# A minibinder against an McjB C-terminal domain protein

The starting design is a 93-residue minibinder that lays its first helix against the target, a Microcin J25-processing protein McjB C-terminal domain-containing protein from Eubacteriales. All structures and binding effects described here are computed predictions, not measurements.

Target sequence: MELETLVRNFRKAIEDAQTNYEPGSFFRKFPTRQCGHTSDMLAQYLIDNGIGPITYVSGTYYGDDPEDSWHHAWLVLDGLVIDITGDQFRYHPAPLTFNIPVYIGPTAEFHRLFEVTPAGCSAHHGLERHWIHYHDLRSWYETILKYLV

Starting design: QQHLLTAAEIQYIVDSGYLYDYDEELLEELLAQVDAAIARVRSGGGGSSSSSSSEDLSPEDRQTIERSLERARAEVERHLRERRRASSSSSSQ

Binder helix 1 ends against the target strands that carry Ser58 and His72. The following loop reaches the target helix bearing Gly36, His37 and Asp40, while binder helix 3 lies alongside target Tyr62 and Ser69. All edits are made in the binder, each mutant starting from the best design so far, called the parent sequence.

## Helix 1 and the following loop

The first mutant combines Ser16Ala, Asp21Glu and Glu75Tyr. Ser16 makes a backbone hydrogen bond with target Gly36 and rests on Tyr56, Asp21 binds target Lys29 and His37, and Glu75 contacts target Ser69 and His71. Predicted binding worsens greatly. The binder shifts: Ala16 keeps target Tyr56 but loses Gly36, Glu21 gives up the salt bridge to target Lys29 for contacts around Gly36, and Tyr75 only grazes target His71. Binder Asp15 also releases target Thr60, so the damage may reflect poorer seating overall.

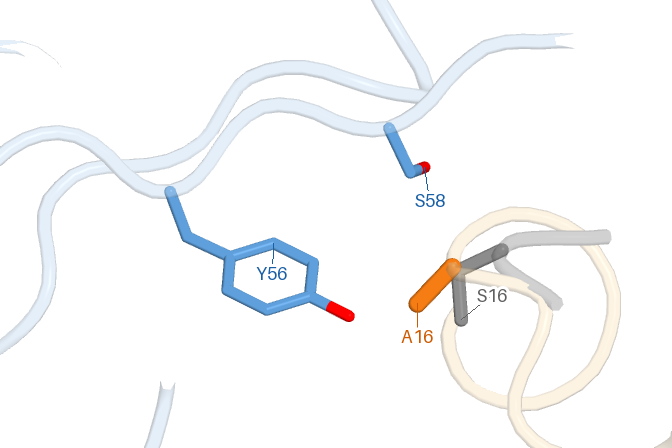
Ser16Ala near target Tyr56 and Ser58, with the old binder overlaid on the new pose; old side chains are gray, new ones orange and target residues blue. The close-ups each come from a single predicted structure, whose polar contacts are dashed; only those that persist from model to model count as bonds in the text.

Next come Val14Tyr, Tyr18Gln and His79Gln. The Val14 backbone and His79 both hydrogen-bond to target His71, while Tyr18 lies against target Gly36, His37, His130 and His133 and bonds to Asp40. Predicted affinity falls far below that of the parent sequence. No reliable binding arrangement emerges. Losing a ring that supplies both packing and a polar tip is a plausible cause, though the edits cannot be separated.

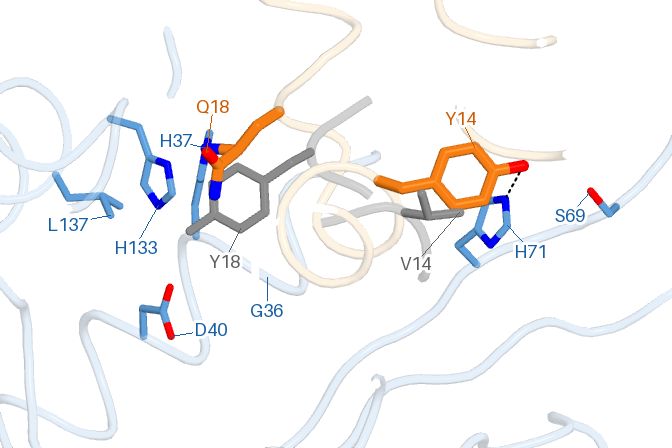
Tyr18Gln and Val14Tyr with target Gly36, His37, Asp40 and His71.

Asp15Gln is tested alone. Asp15 rests on target Ser58 and Gly59, hydrogen-bonds to Thr60 and pairs its backbone with that of His72. This mutant should bind much less avidly than the parent sequence. Gln15 bonds to target Ser58 but loses the other attachments, and binder His79 releases target His71. In these surroundings, the longer side chain apparently disturbs the fit against the strands.

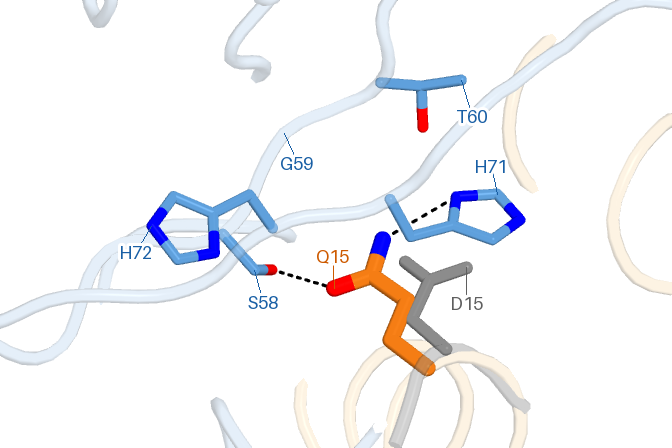
Asp15Gln beside target Ser58, Thr60 and His72, with the old binder overlaid on the new pose.

Ala8Ser, Asp21His and Tyr22His alter a marginal contact with target Ala119, the salt bridge to target Lys29, and a ring that packs and bonds against target His133. The predicted result is far poorer binding. The model cannot place the binder with confidence. Histidine lacks the negative charge that suits a lysine partner, which may contribute.

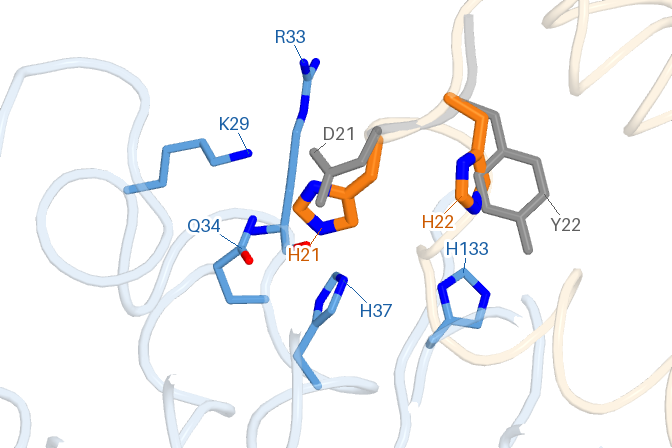
Asp21His and Tyr22His, overlaid on the earlier pose, near target Lys29, His37 and His133.

## Helix 3 and the flanking contacts

Ala8Arg, Tyr22Gln and Glu75Gln change the residues facing target Ala119, His133 and the Ser69 and His71 pair, respectively. With these in place, the modelled binder appears to underperform the parent sequence badly. Its position is uncertain, so contacts offer no explanation.

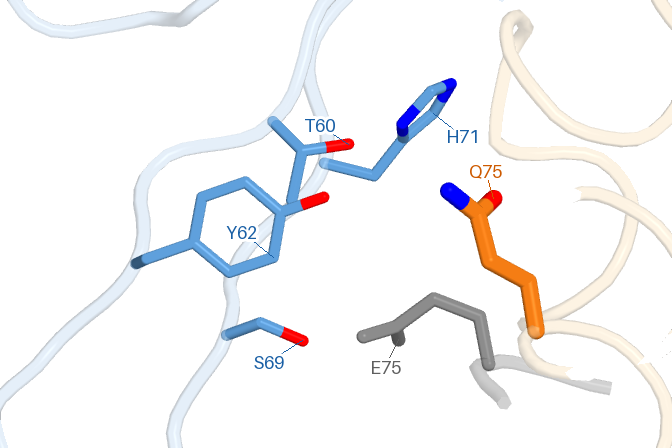
Glu75Gln near target Tyr62, Ser69 and His71.

His3Val, Asp15Tyr and Glu75Gln follow. His3 rests on target Trp131, Asp15 holds the target strands, and Glu75 bonds to target Ser69. Computed binding worsens sharply. Gln75 keeps that bond, but Val3 makes no lasting contact and Tyr15 merely leans on target His71, which also loses its bond to binder Val14. A bulky ring at position 15 probably fits poorly where close hydrogen bonding is needed.

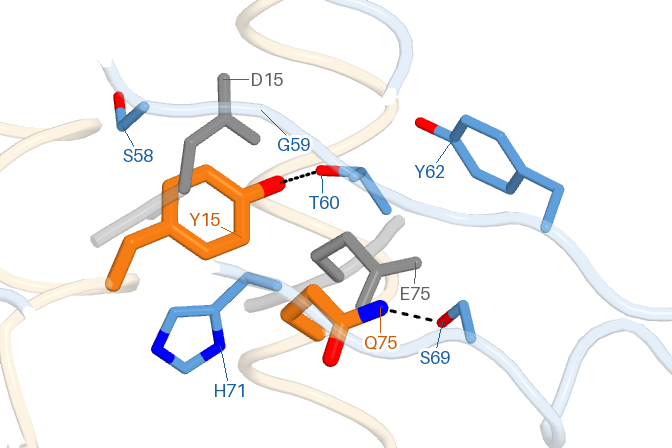
Asp15Tyr and Glu75Gln with target Ser58, Thr60, Ser69 and His71.

Another mutant carries Tyr22Val, Glu75Gln and Arg78Met. Tyr22 engages target His133, while Glu75 and Arg78 both bond to target Ser69, and Arg78 also touches Glu67. Expected affinity is greatly diminished relative to the parent sequence. Val22 scarcely reaches its partner, Met78 has no steady one, and Gln75 moves its bond to target His71. Binder Val14, Ser16 and Tyr20 lose contacts too, suggesting that weakened flanks loosen the centre.

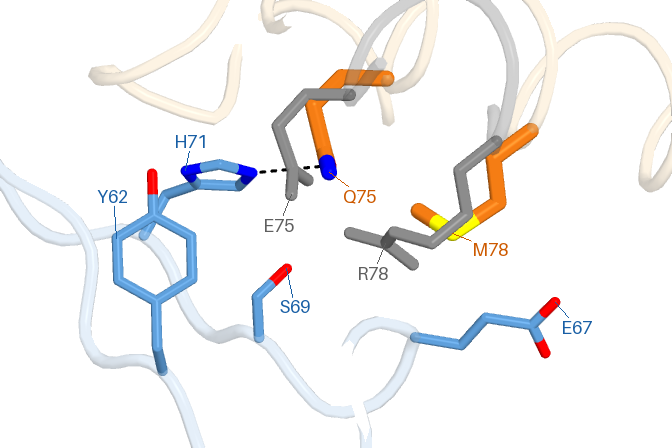
Glu75Gln and Arg78Met near target Glu67, Ser69 and His71.

Asp21Asn, Arg71Gln and Glu75Arg replace the salt-bridge partners of target Lys29 and Glu115, along with the glutamate beside target Ser69. The mutant should bind far less avidly than the parent sequence. No dependable pose is found. Neutralizing ion pairs while reversing another charge may cost too much electrostatic complementarity.

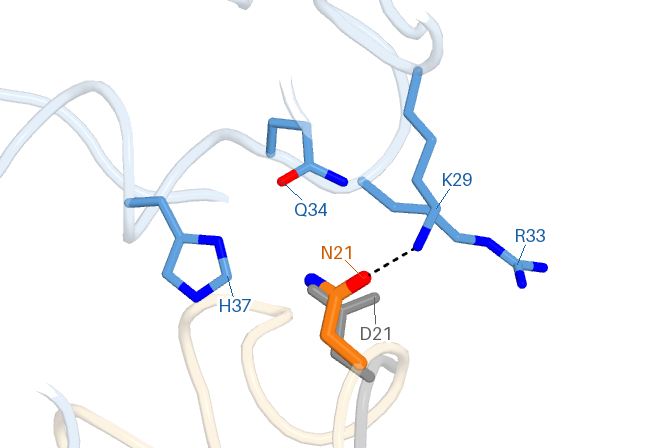
Asp21Asn near target Lys29, Arg33 and His37.

Leu5Glu, Tyr20Thr and Arg71Met act on separate patches. Leu5 packs against target Trp131, Tyr20 against target Arg33 and His71, and Arg71 against target Tyr62 while pairing with Glu115. The prediction is much poorer binding. The complex is left undefined, perhaps because nonpolar packing and a salt bridge are surrendered together.

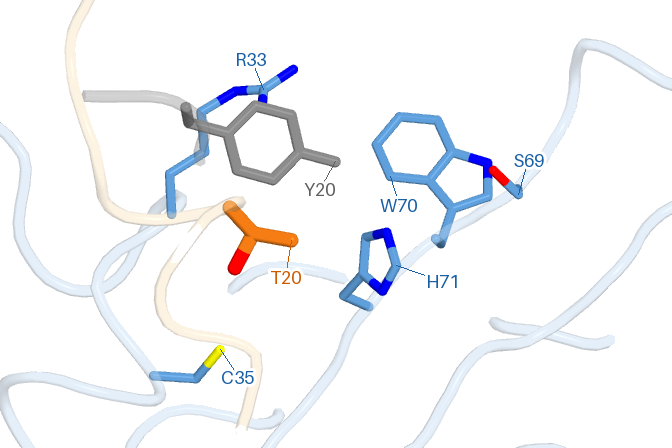
Tyr20Thr near target Arg33, Cys35 and His71.

## The centre around target Cys35 and Gly36

Asp15His, Ser16Gly and Tyr18Met alter the run of residues linking the target strands to Gly36 and Asp40. So edited, the binder is predicted to fall well short of the parent sequence. It finds no convincing placement. Methionine cannot reproduce the tyrosine hydroxyl's bond to target Asp40, but no edit can be singled out.

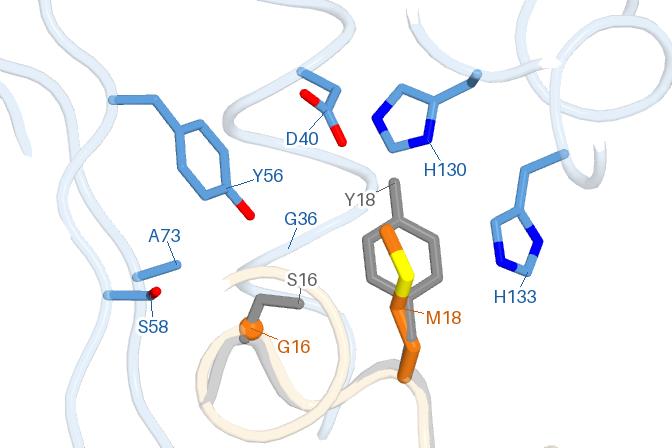
Tyr18Met and Ser16Gly, overlaid on the earlier pose, near target Gly36, Asp40 and Tyr56.

Gly17Pro joins Tyr22Val and Glu75Tyr. Gly17 only brushes target Arg33, Cys35 and His71, while the other positions hold target His133 and Ser69. Predicted binding deteriorates severely. Again the pose is unresolved. Proline may force an unsuitable loop shape, although both accompanying edits have already appeared in weaker mutants.

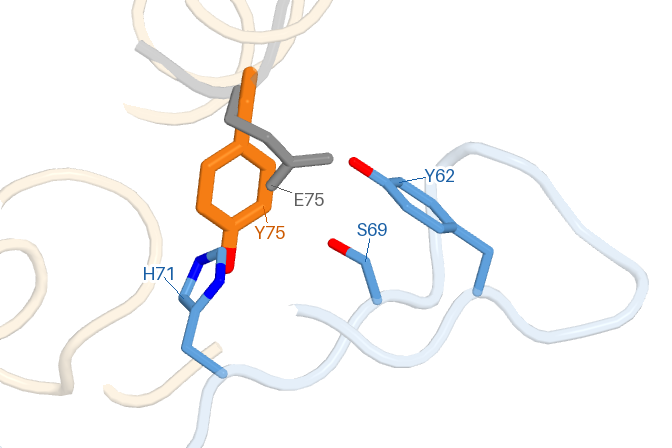
Glu75Tyr, overlaid on the earlier pose, beside target Tyr62, Ser69 and His71.

Ala8Gln alone lengthens a side chain that hardly reaches target Ala119. Predicted affinity stays about level with the parent sequence. Gln8 now packs against that alanine, but this peripheral contact seems to add little. The starting design remains the parent sequence.

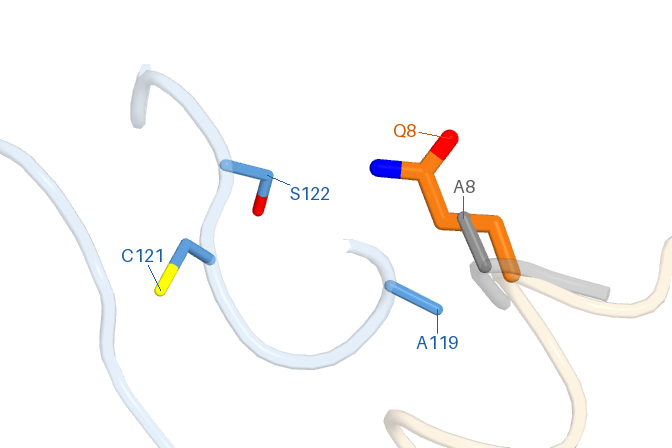
Ala8Gln near target Ala119, Cys121 and Ser122.

Tyr12His, Asp15Gln and Gly17Gln are tried together. Tyr12 bonds to target Asp40 and His130 and packs against Tyr56 and Arg129. Asp15 holds the target strands, and Gly17 contributes little contact. This mutant should bind more avidly than the parent sequence, and all its edits are carried forward.

His12 keeps target Asp40 and Tyr56 and adds Trp131, while Gln15 bonds to both target Ser58 and Thr60. Gln17 packs against target Arg33 and Cys35, bonding to Gln88 and the backbone of Gln34, Cys35 and His71. Its amide can both donate and accept hydrogen bonds, which suits such a polar site. Binder Tyr18 and Glu9 gain bonds too, although Val14, Ser16 and Tyr20 lose some contacts. Since Asp15Gln alone was unfavorable, its effect evidently depends on its neighbours, and the credit belongs to the combination.

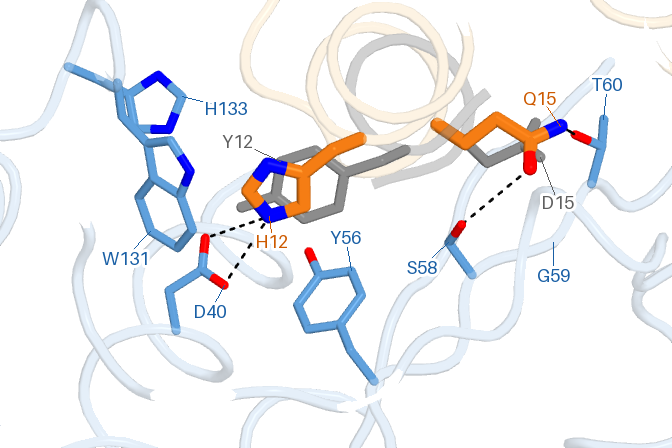
Asp15Gln and Tyr12His with target Asp40, Tyr56, Ser58, Thr60 and Trp131.

Ser16Gly is now tested by itself. In this parent sequence, Ser16 hydrogen-bonds to target Tyr56 and to the backbone of target Gly36. The predicted outcome is improved binding, and the edit is kept. Gly16 preserves the backbone bond, the binder's His12 backbone now bonds to target Tyr56, and Gln15 reaches the target Gly59 backbone. Removing the side chain probably lets the helix settle closer. The earlier mutant containing Gly16 also changed positions 15 and 18, which may have masked any benefit.

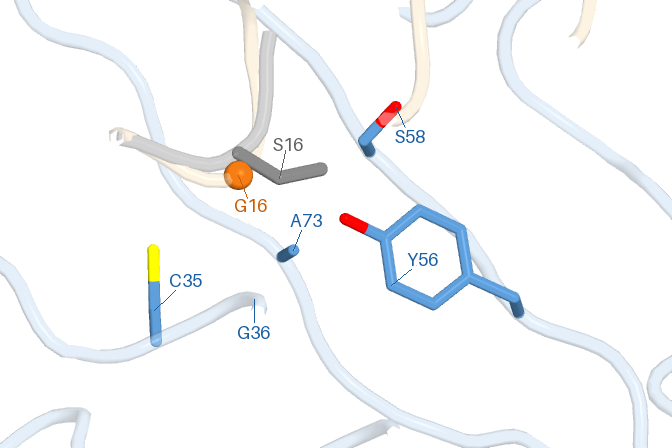
Ser16Gly near target Cys35, Gly36, Tyr56 and Ala73.

## The target's Pro118 edge and Arg33 loop

Ile65Val shortens a helix 3 residue with no persistent target contact. With valine in place, the modelled binder appears to underperform the parent sequence by a wide margin. Val65 likewise stays clear of the target, and binder Glu9 loses its bond to target His130. The contacts do not explain so large an effect; disturbed packing within the binder is one possibility.

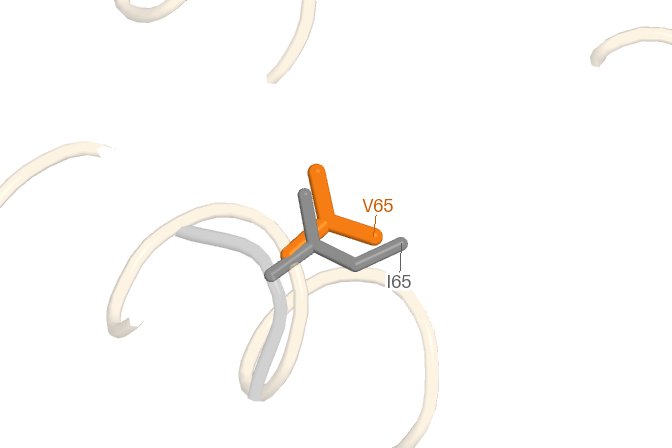
Ile65Val, with the old binder overlaid on the new pose and no target residue close enough to draw.

Gln11Leu, Thr64Arg and Arg71His come next. Gln11 rests on target Ala119, Thr64 grazes target Pro118, and Arg71 packs against target Tyr62 and pairs with Glu115. Computed binding improves, making this mutant the parent sequence.

Leu11 offers target Ala119 a nonpolar partner. Arg64 takes over the salt bridge to target Glu115, bonds to the Val116 backbone and lies against Thr117, while His71 of the binder keeps target Tyr62 and bonds to Ser69. Binder Leu57, Asp61 and Ile65 close around target Pro118, though His3 loses a contact with target His130. Together, the edits seem to relocate the positive charge and broaden the interface. The earlier mutants that removed Arg71 supplied no such replacement.

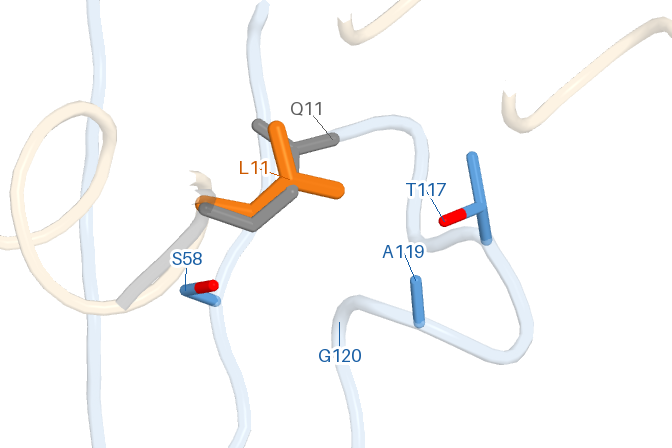
Gln11Leu near target Thr117, Ala119 and Gly120.

Val14Asn, Gln17Ala and Tyr20Asp change a faint contact with target His71, the hydrogen-bond network around target Cys35 and Gln88, and the ring resting on target Arg33. Predicted affinity drops far below that of the parent sequence. No trustworthy pose remains. Alanine cannot make the glutamine's side-chain bonds, a likely contributor, though the other edits may share responsibility.

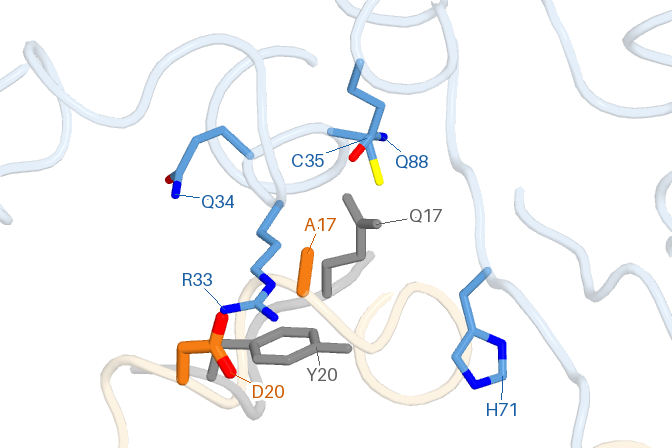
Gln17Ala and Tyr20Asp, overlaid on the earlier pose, near target Arg33, Cys35 and Gln88.

## The complete interface

The best design carries Gln11Leu, Tyr12His, Asp15Gln, Ser16Gly, Gly17Gln, Thr64Arg and Arg71His. It is predicted to bind far better than the starting design, with a confidently modelled interface.

Final design: QQHLLTAAEILHIVQGQYLYDYDEELLEELLAQVDAAIARVRSGGGGSSSSSSSEDLSPEDRQRIERSLEHARAEVERHLRERRRASSSSSSQ

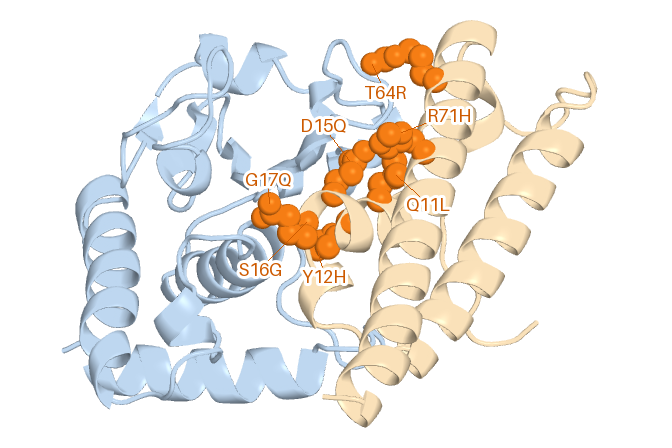
The final complex, with the target pale blue, the binder pale orange and side chains that differ from the start as orange spheres.

The predictions favor a centre rich in hydrogen bonds. Binder His12 and Tyr18 present polar rings to target Asp40, Gln15 holds target Ser58, Thr60 and His72, and Gln17 reaches the target's Cys35 backbone and Gln88. Between them, position 16 does best as glycine, the only favorable edit demonstrated on its own.

On the flanks, the predictions favor an acid at binder position 21 for target Lys29 and an arginine within reach of target Glu115. Nonpolar Leu11, Leu57 and Ile65 cover target Pro118 and Ala119, while binder His71 and Glu75 offer polar partners to target Ser69 and His71, respectively.

They disfavor shortening Ile65 and introducing Gln15 without its accompanying edits. With less certainty, because these changes came in groups, they also argue against rings at position 15, replacing the tyrosines at 18, 20 and 22, stripping back Gln17, and removing a salt bridge without supplying another.